User: The target is a BFN domain-containing protein from Thermoprotei.

Target sequence: MVVRVKVRLVNERKGISRTIIALVEGGAESPVPVVMVSSEDAKALGLDLSRDFELIEVELALGRTCELVSRSRFKVELLDGDDNVLSNTRAYLIVSANLNEPLMTDTTIDELGIQVISFRRGLWRHVNDPSDFIRRSAFPFAS

Starting minibinder: DEEFERDRERIYRLIRELREVVREIRENGSSPELRRRLREIVRRLKELARKYPDRLEVADATREDPGGGETTMIFVAFEDLMMLLRAR

Structure prediction before any mutation:
Amino acid sequence: MVVRVKVRLVNERKGISRTIIALVEGGAESPVPVVMVSSEDAKALGLDLSRDFELIEVELALGRTCELVSRSRFKVELLDGDDNVLSNTRAYLIVSANLNEPLMTDTTIDELGIQVISFRRGLWRHVNDPSDFIRRSAFPFAS
Amino acid sequence: DEEFERDRERIYRLIRELREVVREIRENGSSPELRRRLREIVRRLKELARKYPDRLEVADATREDPGGGETTMIFVAFEDLMMLLRAR
């Protein structure tokens, strides 16, 4: 069992959003907030992989690769089960062809205020939740 | 603006030095001296980023590796340049 959360990615310039279920991947480290997504997710946000992304060498949890990194940050809204916004941050998007599921790096997790209680049990809370409040991992969307 | 053009040249020089120090760490291994140089370059870039917050973004993160040692990641975005470097 792992922790997954529902987030809404927002392209504010175009007024387009895309809701995804992202893995809370504390072992994926980055110095700035990052969300790794599929090319389909990026296209659904109205982004052009050649125009809106730059190919750079990165070393994240996936090892040393050249990845497409968005030229700007995008709003990331953390949602509860009823799609209420719990918090938000702004993160760069990385598109990877070999990604099994969307994931958030440690910086993104921290900025969204996600606190993992148990990875094995799929339990987490938000920093603004009452101290005894527990949330469960989201189920992944079928792709 | 003459001040920005002088600082722009300094920013690119610091970026070049950053790439060199990271390369030295990757090829020859980390040392206290190389780590000190890395921290100083990042510090100077961050000072310039505070001066030009709409033009230069600099961020870093350091963690202890399993089995000892450190990994430092550095992100720089300036003009059309974007880079993410890792020093182990």

Reply: All structures and binding outcomes discussed here are computed, not measured.

User: The binder's Glu57 bonds with target Arg73 and Tyr92, Arg63 pairs with target Glu29, and Leu84 rests on target Pro31 and Val58. What happens with lysine, tyrosine and isoleucine in their respective places?

Reply: This design is predicted to impair binding, so the start remains the incumbent. No reliable pose emerges, but lysine plausibly turns attraction to target Arg73 into repulsion.

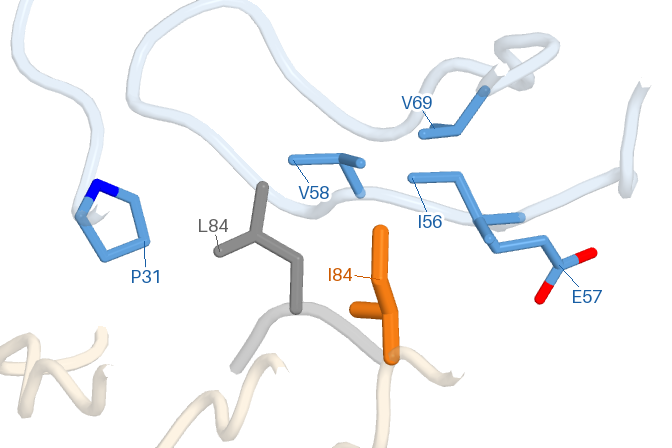
Isoleucine (orange) in place of Leu84 (gray), with target residues including Pro31 and Val58 in blue. In every panel, a dashed line is a polar contact in that particular model; the text follows the consensus of the predictions, so the two can differ.

User: What about tyrosine in place of Phe75, histidine in place of Asp80 and tyrosine in place of Arg88? Phe75 contacts target Pro31, Val32 and Tyr92, Asp80 grazes target Glu54, and Arg88 has no lasting partner.

Reply: These mutations are expected to hurt. The binder's placement is uncertain, though a hydroxyl at 75 may suit that largely nonpolar patch poorly.

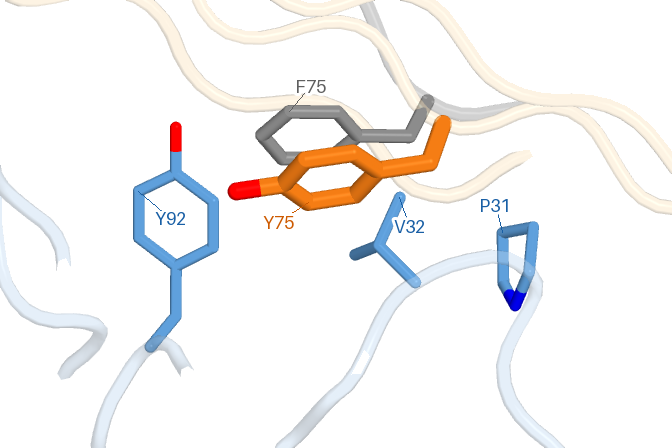
Tyrosine in place of Phe75, beside target Pro31, Val32 and Tyr92.

User: And leucine, asparagine and arginine in place of Ala59, Asp60 and Met82? Ala59 sits against target Pro31, which Asp60 only brushes, and Met82 meets target Ile56 and Tyr92.

Reply: The modelled interface deteriorates, with no dependable pose. Leucine might crowd target Pro31, while arginine brings charge to a hydrophobic contact.

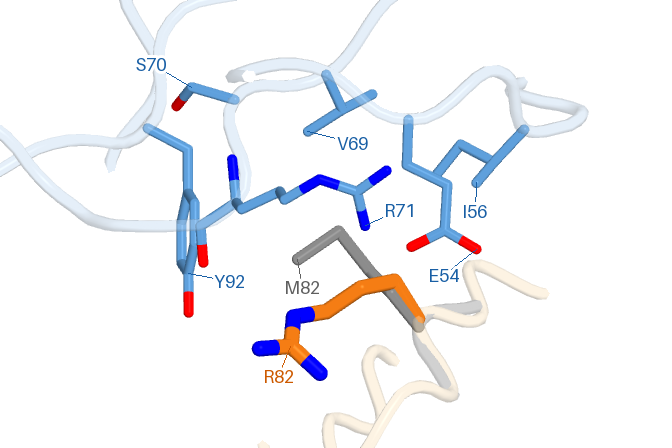
Arginine in place of Met82, overlaid on the earlier pose near target Ile56, Arg71 and Tyr92.

User: Suppose tryptophan, tyrosine and phenylalanine go in place of Glu57, Arg63 and Leu84, the partners of target Arg73, Glu29 and Val58 respectively?

Reply: The combination is predicted to be deleterious. Its geometry is unresolved, but losing the salt bridges is a possible cause.

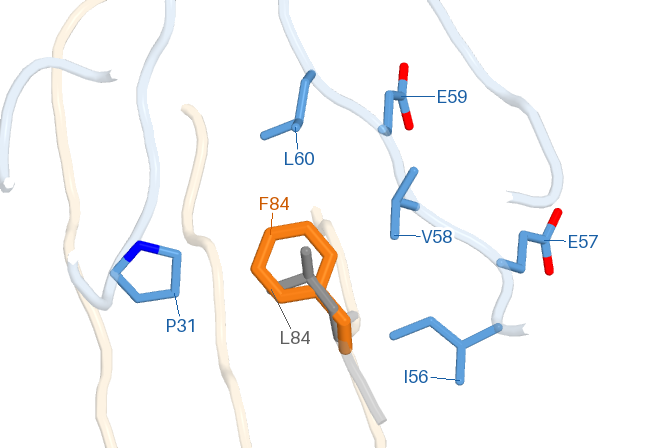
Phenylalanine in place of Leu84, overlaid on the earlier pose near target Pro31 and Val58.

User: How about aspartate in place of Glu57, glycine in place of Ala59 and tryptophan in place of Leu84? Glu57 holds target Arg73 and Tyr92, while the others share target Pro31.

Reply: The modelled interface improves greatly, and this design becomes the incumbent. Trp84 spreads across target Ser30, Pro31, Val34, Val58, Glu59 and Leu60. Asp57 keeps the glutamate's bonds and also leans on target Tyr92. Gly59 hardly touches the target, but its neighbour Asp60 gains a backbone-to-backbone hydrogen bond with target Pro31. The broad indole probably covers surface that leucine cannot reach, and glycine may let the binder's first strand settle closer, though no mutation can be credited alone.

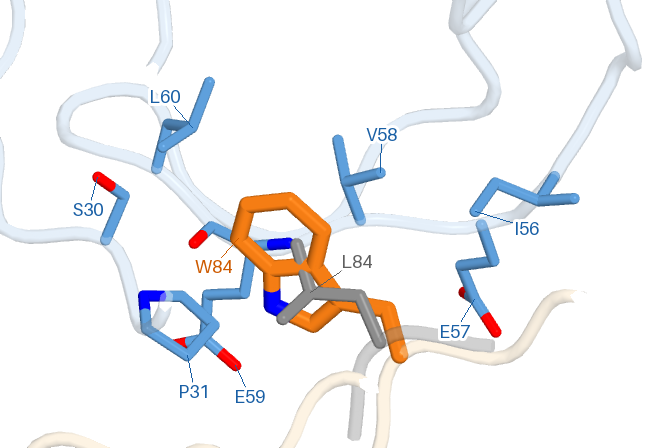
Tryptophan in place of Leu84, among target Ser30, Pro31, Val58 and Leu60.

User: From there, what of tryptophan, phenylalanine and histidine in place of Asp57, Asp60 and Trp84, which make those contacts?

Reply: Binding is predicted to weaken sharply, and no trustworthy pose results. Losing the charge facing target Arg73 and shrinking the ring at 84 could both contribute.

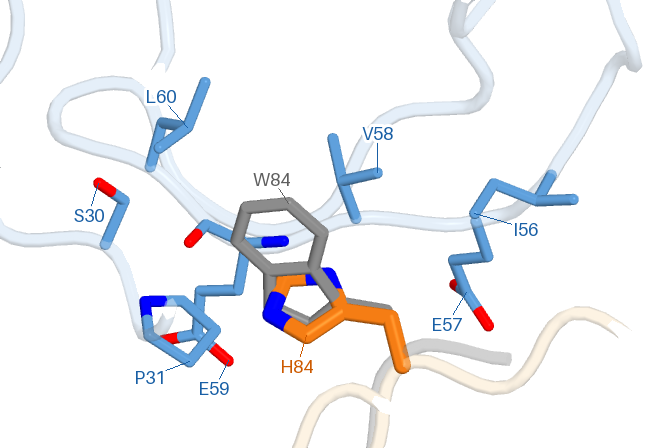
Histidine in place of Trp84, overlaid on the earlier pose near target Pro31 and Val58.

User: Consider glutamate, glycine and histidine in place of Asp57, Ala61 and Met73. Asp57 pairs with target Arg73, Ala61 skims target Ser30 and Pro31, and Met73 lies against target Pro31 and Glu59.

Reply: This is expected to hurt considerably. Glu57 and His73 keep their predecessors' contacts, but Asp60 loses its backbone bond and Trp84 loses target Glu59. A longer acid or a more flexible strand might disturb the fit; the contacts do not say which.

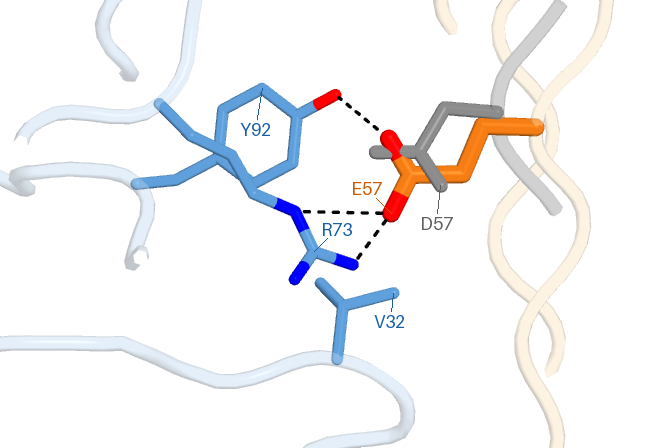
Glutamate in place of Asp57, with target Val32, Arg73 and Tyr92.

User: What follows from histidine in place of Arg63 and isoleucine in place of both Trp84 and Arg86? Arg63 touches target Glu29, Trp84 covers the patch around target Pro31, and Arg86 pairs with target Glu59 near target Arg64.

Reply: The design is predicted to impair binding severely. His63 hydrogen-bonds to target Glu29 and Ile86 touches target Glu59, but Ile84 reaches only target Ile56 and Val58. Lost coverage of the target's Pro31 loop is a likely cost.

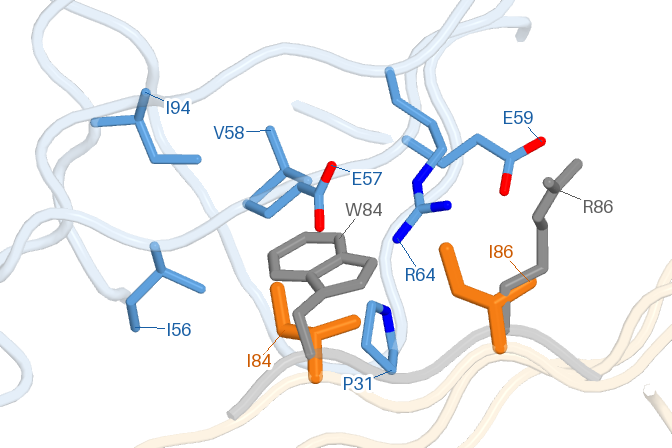
Isoleucines in place of Trp84 and Arg86, near target Ile56, Val58, Glu59 and Arg64.

User: And serine, lysine and isoleucine in place of Ala61, Ala77 and Arg86? The alanines graze target Pro31 and Tyr92 respectively, while Arg86 lies by target Glu59 and Arg64.

Reply: These mutations are predicted to be beneficial, and all carry forward into the new incumbent. Ser61 stays marginal, Lys77 lies along target Arg71, and Ile86 rests on target Glu59 and Arg64. Trp84 loses target Glu59, which now forms a salt bridge with binder Arg88. Added packing and less repulsion at 86 may explain the gain, although Arg88 now approaches target Arg64 itself.

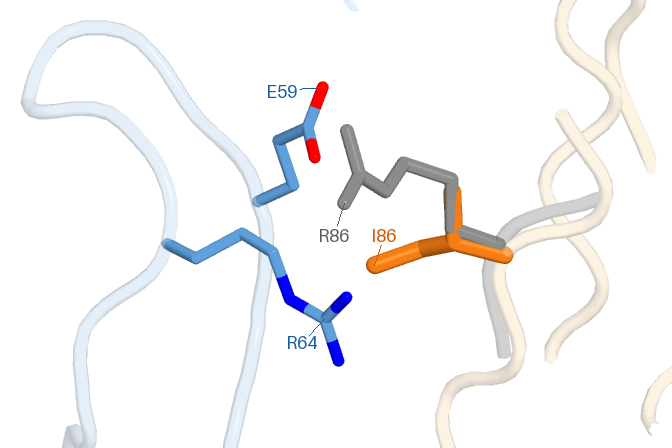
Isoleucine in place of Arg86, beside target Glu59 and Arg64.

User: What if glutamate goes in place of Asp57, Asp60 and Arg88, which bond with target Arg73, Pro31 and Glu59 respectively?

Reply: The modelled interface deteriorates markedly, and the binder shifts. Its Glu57 now meets target Val58 and Leu60, Glu60 makes little contact, Glu88 hydrogen-bonds to target Tyr92, and Lys77 leaves target Arg71. Reversing the charge facing target Glu59 may encourage the move.

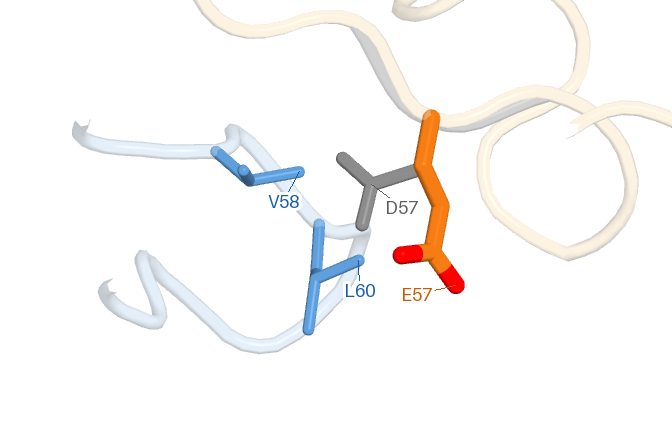
Glutamate in place of Asp57, with the old binder overlaid on the new pose near target Val58 and Leu60.

User: Take glutamate, proline and leucine in place of Asp60, Met82 and Trp84. Asp60 bonds to target Pro31, Met82 contacts target Ile56, Val69 and Arg71, and Trp84 spans target Ser30, Pro31, Val58 and Leu60.

Reply: That is predicted to weaken binding substantially. Glu60 only brushes target Pro31, Pro82 meets target Glu54 instead, and Leu84 retains just target Pro31 and Val58. Reduced packing, and perhaps strand distortion by proline, seem to outweigh a new backbone hydrogen bond from binder Asp80 to target Arg71.

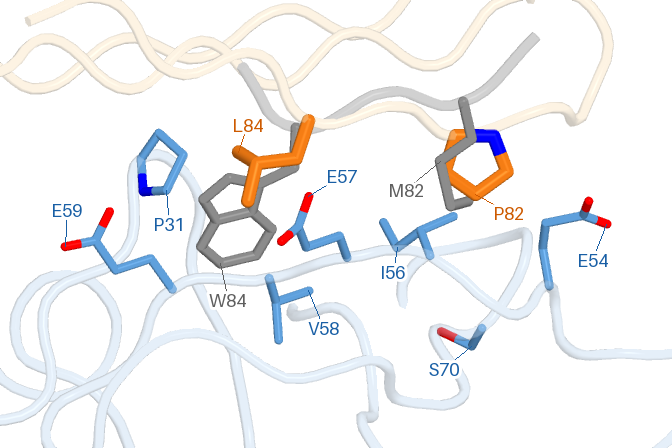
Leucine in place of Trp84 and proline in place of Met82, near target Pro31, Glu54 and Val58.

User: How do methionine, valine and methionine fare in place of Asp57, Asp60 and Trp84? The first engages target Arg73 and Tyr92, and the others share target Pro31.

Reply: They are expected to hurt badly. No pose is convincing, but methionine can supply neither the acid's salt bridge nor the indole's flat face.

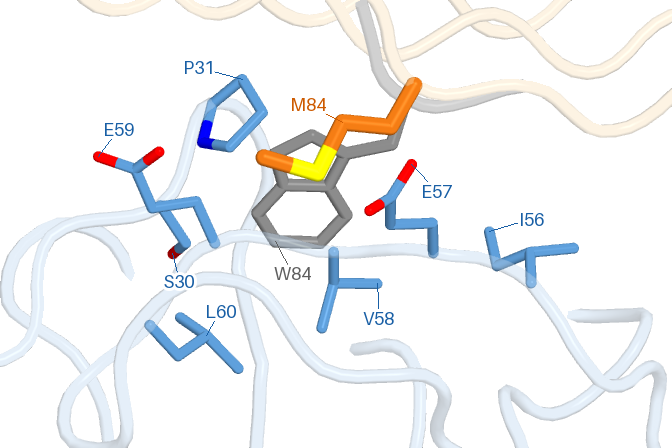
Methionine in place of Trp84, overlaid on the earlier pose near target Pro31 and Leu60.

User: What about methionine in place of both Gly59 and Trp84, with glycine in place of Arg63? Gly59 skims target Pro31, Trp84 covers it, and Arg63 bridges to target Glu29 and Glu59.

Reply: This set is predicted to be strongly deleterious, and the new contacts are uncertain. Glycine gives up the salt bridges, and bulk at 59 may obstruct the strand's approach.

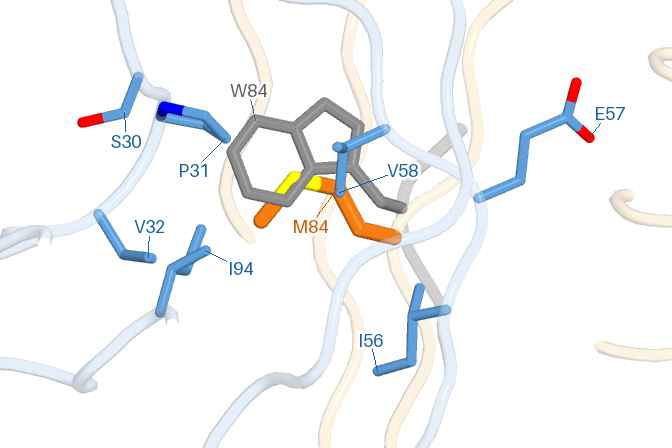
Methionine in place of Trp84, with target Pro31, Val32 and Val58.

User: And phenylalanine, asparagine and leucine in place of Ser61, Met73 and Phe75? All border target Pro31, with Met73 also touching target Glu29, and Phe75 target Val32 and Tyr92.

Reply: A large loss of binding is predicted, with no well-defined pose. Trp84 is still present, which suggests that it cannot compensate for disrupted packing around the target's Pro31 loop.

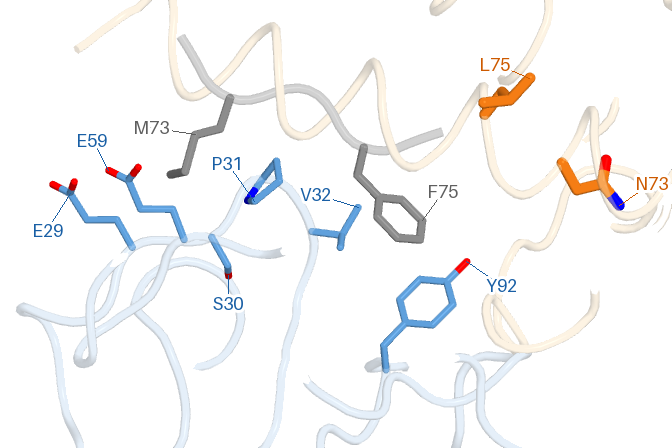
Leucine in place of Phe75 and asparagine in place of Met73, overlaid on the earlier pose near target Glu29, Pro31 and Tyr92.

User: Suppose lysine, asparagine and isoleucine go in place of Arg50, Asp60 and Trp84? Arg50, on a helix, has no regular target partner, while the others engage target Pro31.

Reply: The modelled interface deteriorates greatly. Lys50 remains uninvolved and Asn60 preserves the backbone bond, but Ile84 contacts only target Ile56 and Val58. This points toward the missing indole, without strictly isolating it.

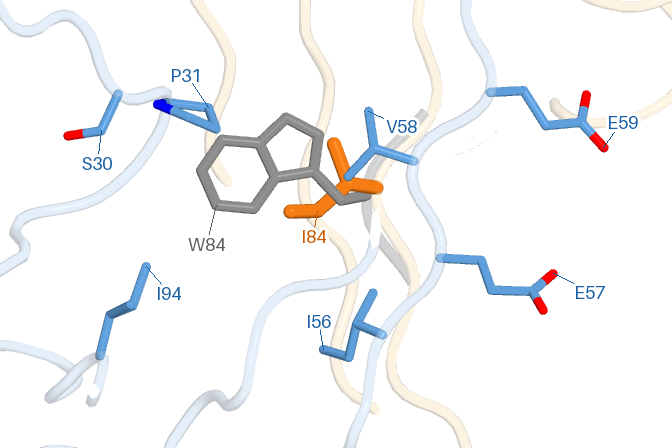
Isoleucine in place of Trp84, near target Pro31, Ile56 and Val58.

User: What of tyrosine, valine and isoleucine in place of Arg63, Met83 and Trp84? Arg63 pairs with target Glu29 and Glu59, Met83 lacks a consistent contact, and Trp84 covers target Pro31.

Reply: These are predicted to impair binding heavily. Tyr63 merely rests on target Glu29, Val83 stays out of contact, and Ile84 again meets target Ile56 and Val58. Binder Arg88 also loses its salt bridge, so both charge pairing and packing probably suffer.

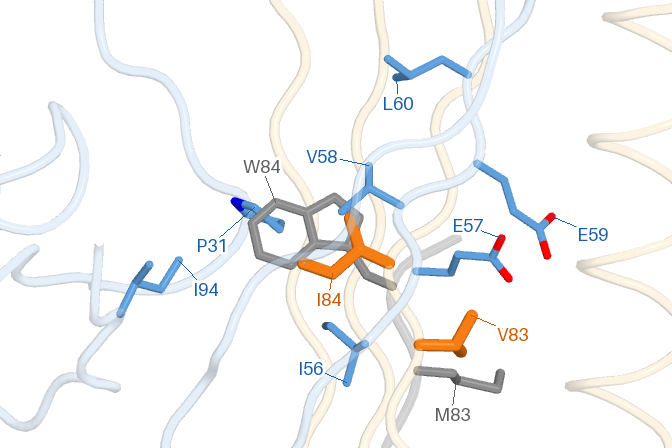
Isoleucine in place of Trp84 and valine in place of Met83, with target Pro31, Ile56 and Val58.

User: How about glutamate, phenylalanine and leucine in place of Asp57, Met82 and Trp84, whose target partners include Arg73, Ile56 and Pro31 respectively?

Reply: The design is expected to hurt binding greatly. Without a reliable pose the cause is unclear, though it undoes the mutations carried forward at 57 and 84.

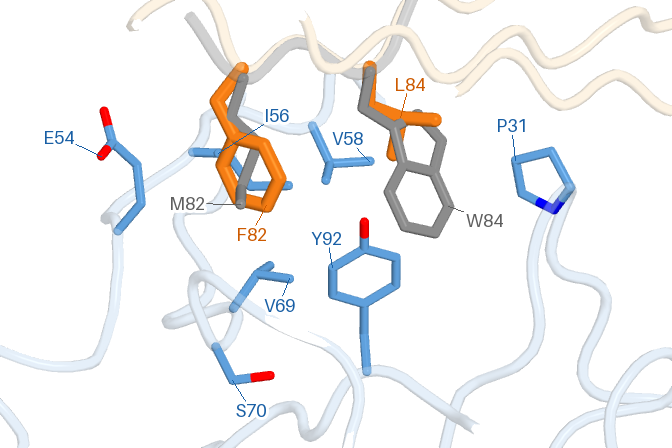
Leucine in place of Trp84 and phenylalanine in place of Met82, near target Pro31, Ile56 and Val69.

User: And aspartate, alanine and isoleucine in place of Arg63, Met73 and Trp84? The first two contact target Glu29, and the last two target Pro31.

Reply: Binding is predicted to weaken steeply. Asp63 puts negative charge beside target Glu29, Ala73 keeps only target Pro31, and Ile84 touches only target Ile56. Repulsion probably compounds the thinner packing.

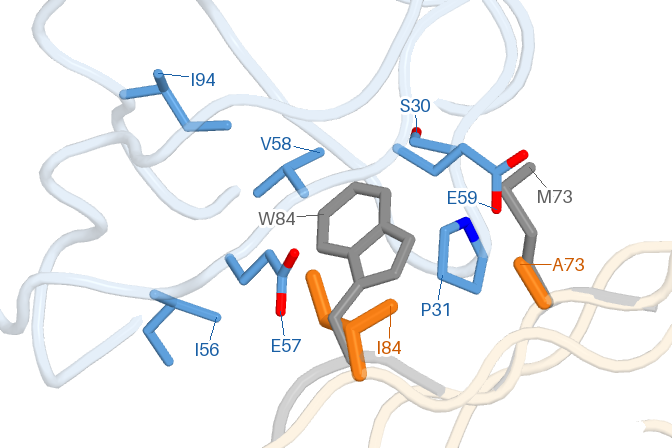
Isoleucine in place of Trp84 and alanine in place of Met73, with target Pro31 and Ile56.

User: Which design is best overall, and what does this target want?

Reply: The incumbent carrying Asp57, Gly59, Ser61, Lys77, Trp84 and Ile86 is predicted to bind far better than the start, with a confidently modelled interface.

Its sequence: DEEFERDRERIYRLIRELREVVREIRENGSSPELRRRLREIVRRLKELARKYPDRLDVGDSTREDPGGGETTMIFVKFEDLMMWLIAR

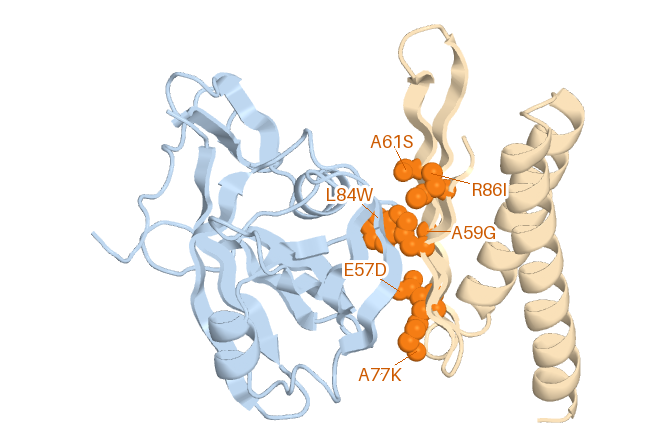
The final complex, with the target pale blue, the binder pale orange and side chains that differ from the start as orange spheres.

The predictions favor a binder sheet fitted closely around target Pro31. That means a broad tryptophan at 84, nonpolar support from Met73 and Phe75, little bulk at 59, and a backbone hydrogen bond from 60. Alongside, Met82 covers target Ile56 and Val69, Lys77 lies against target Arg71, and uncharged Ile86 meets target Arg64.

They also favor complementary charges: a short acid at 57 for target Arg73 and Tyr92, arginine at 63 for target Glu29 and Glu59, and another at 88 for target Glu59. Because the mutations come in groups, these individual preferences are inferences. The predictions disfavor designs with smaller side chains at 84, proline or arginine at 82, or acids facing the target's glutamates.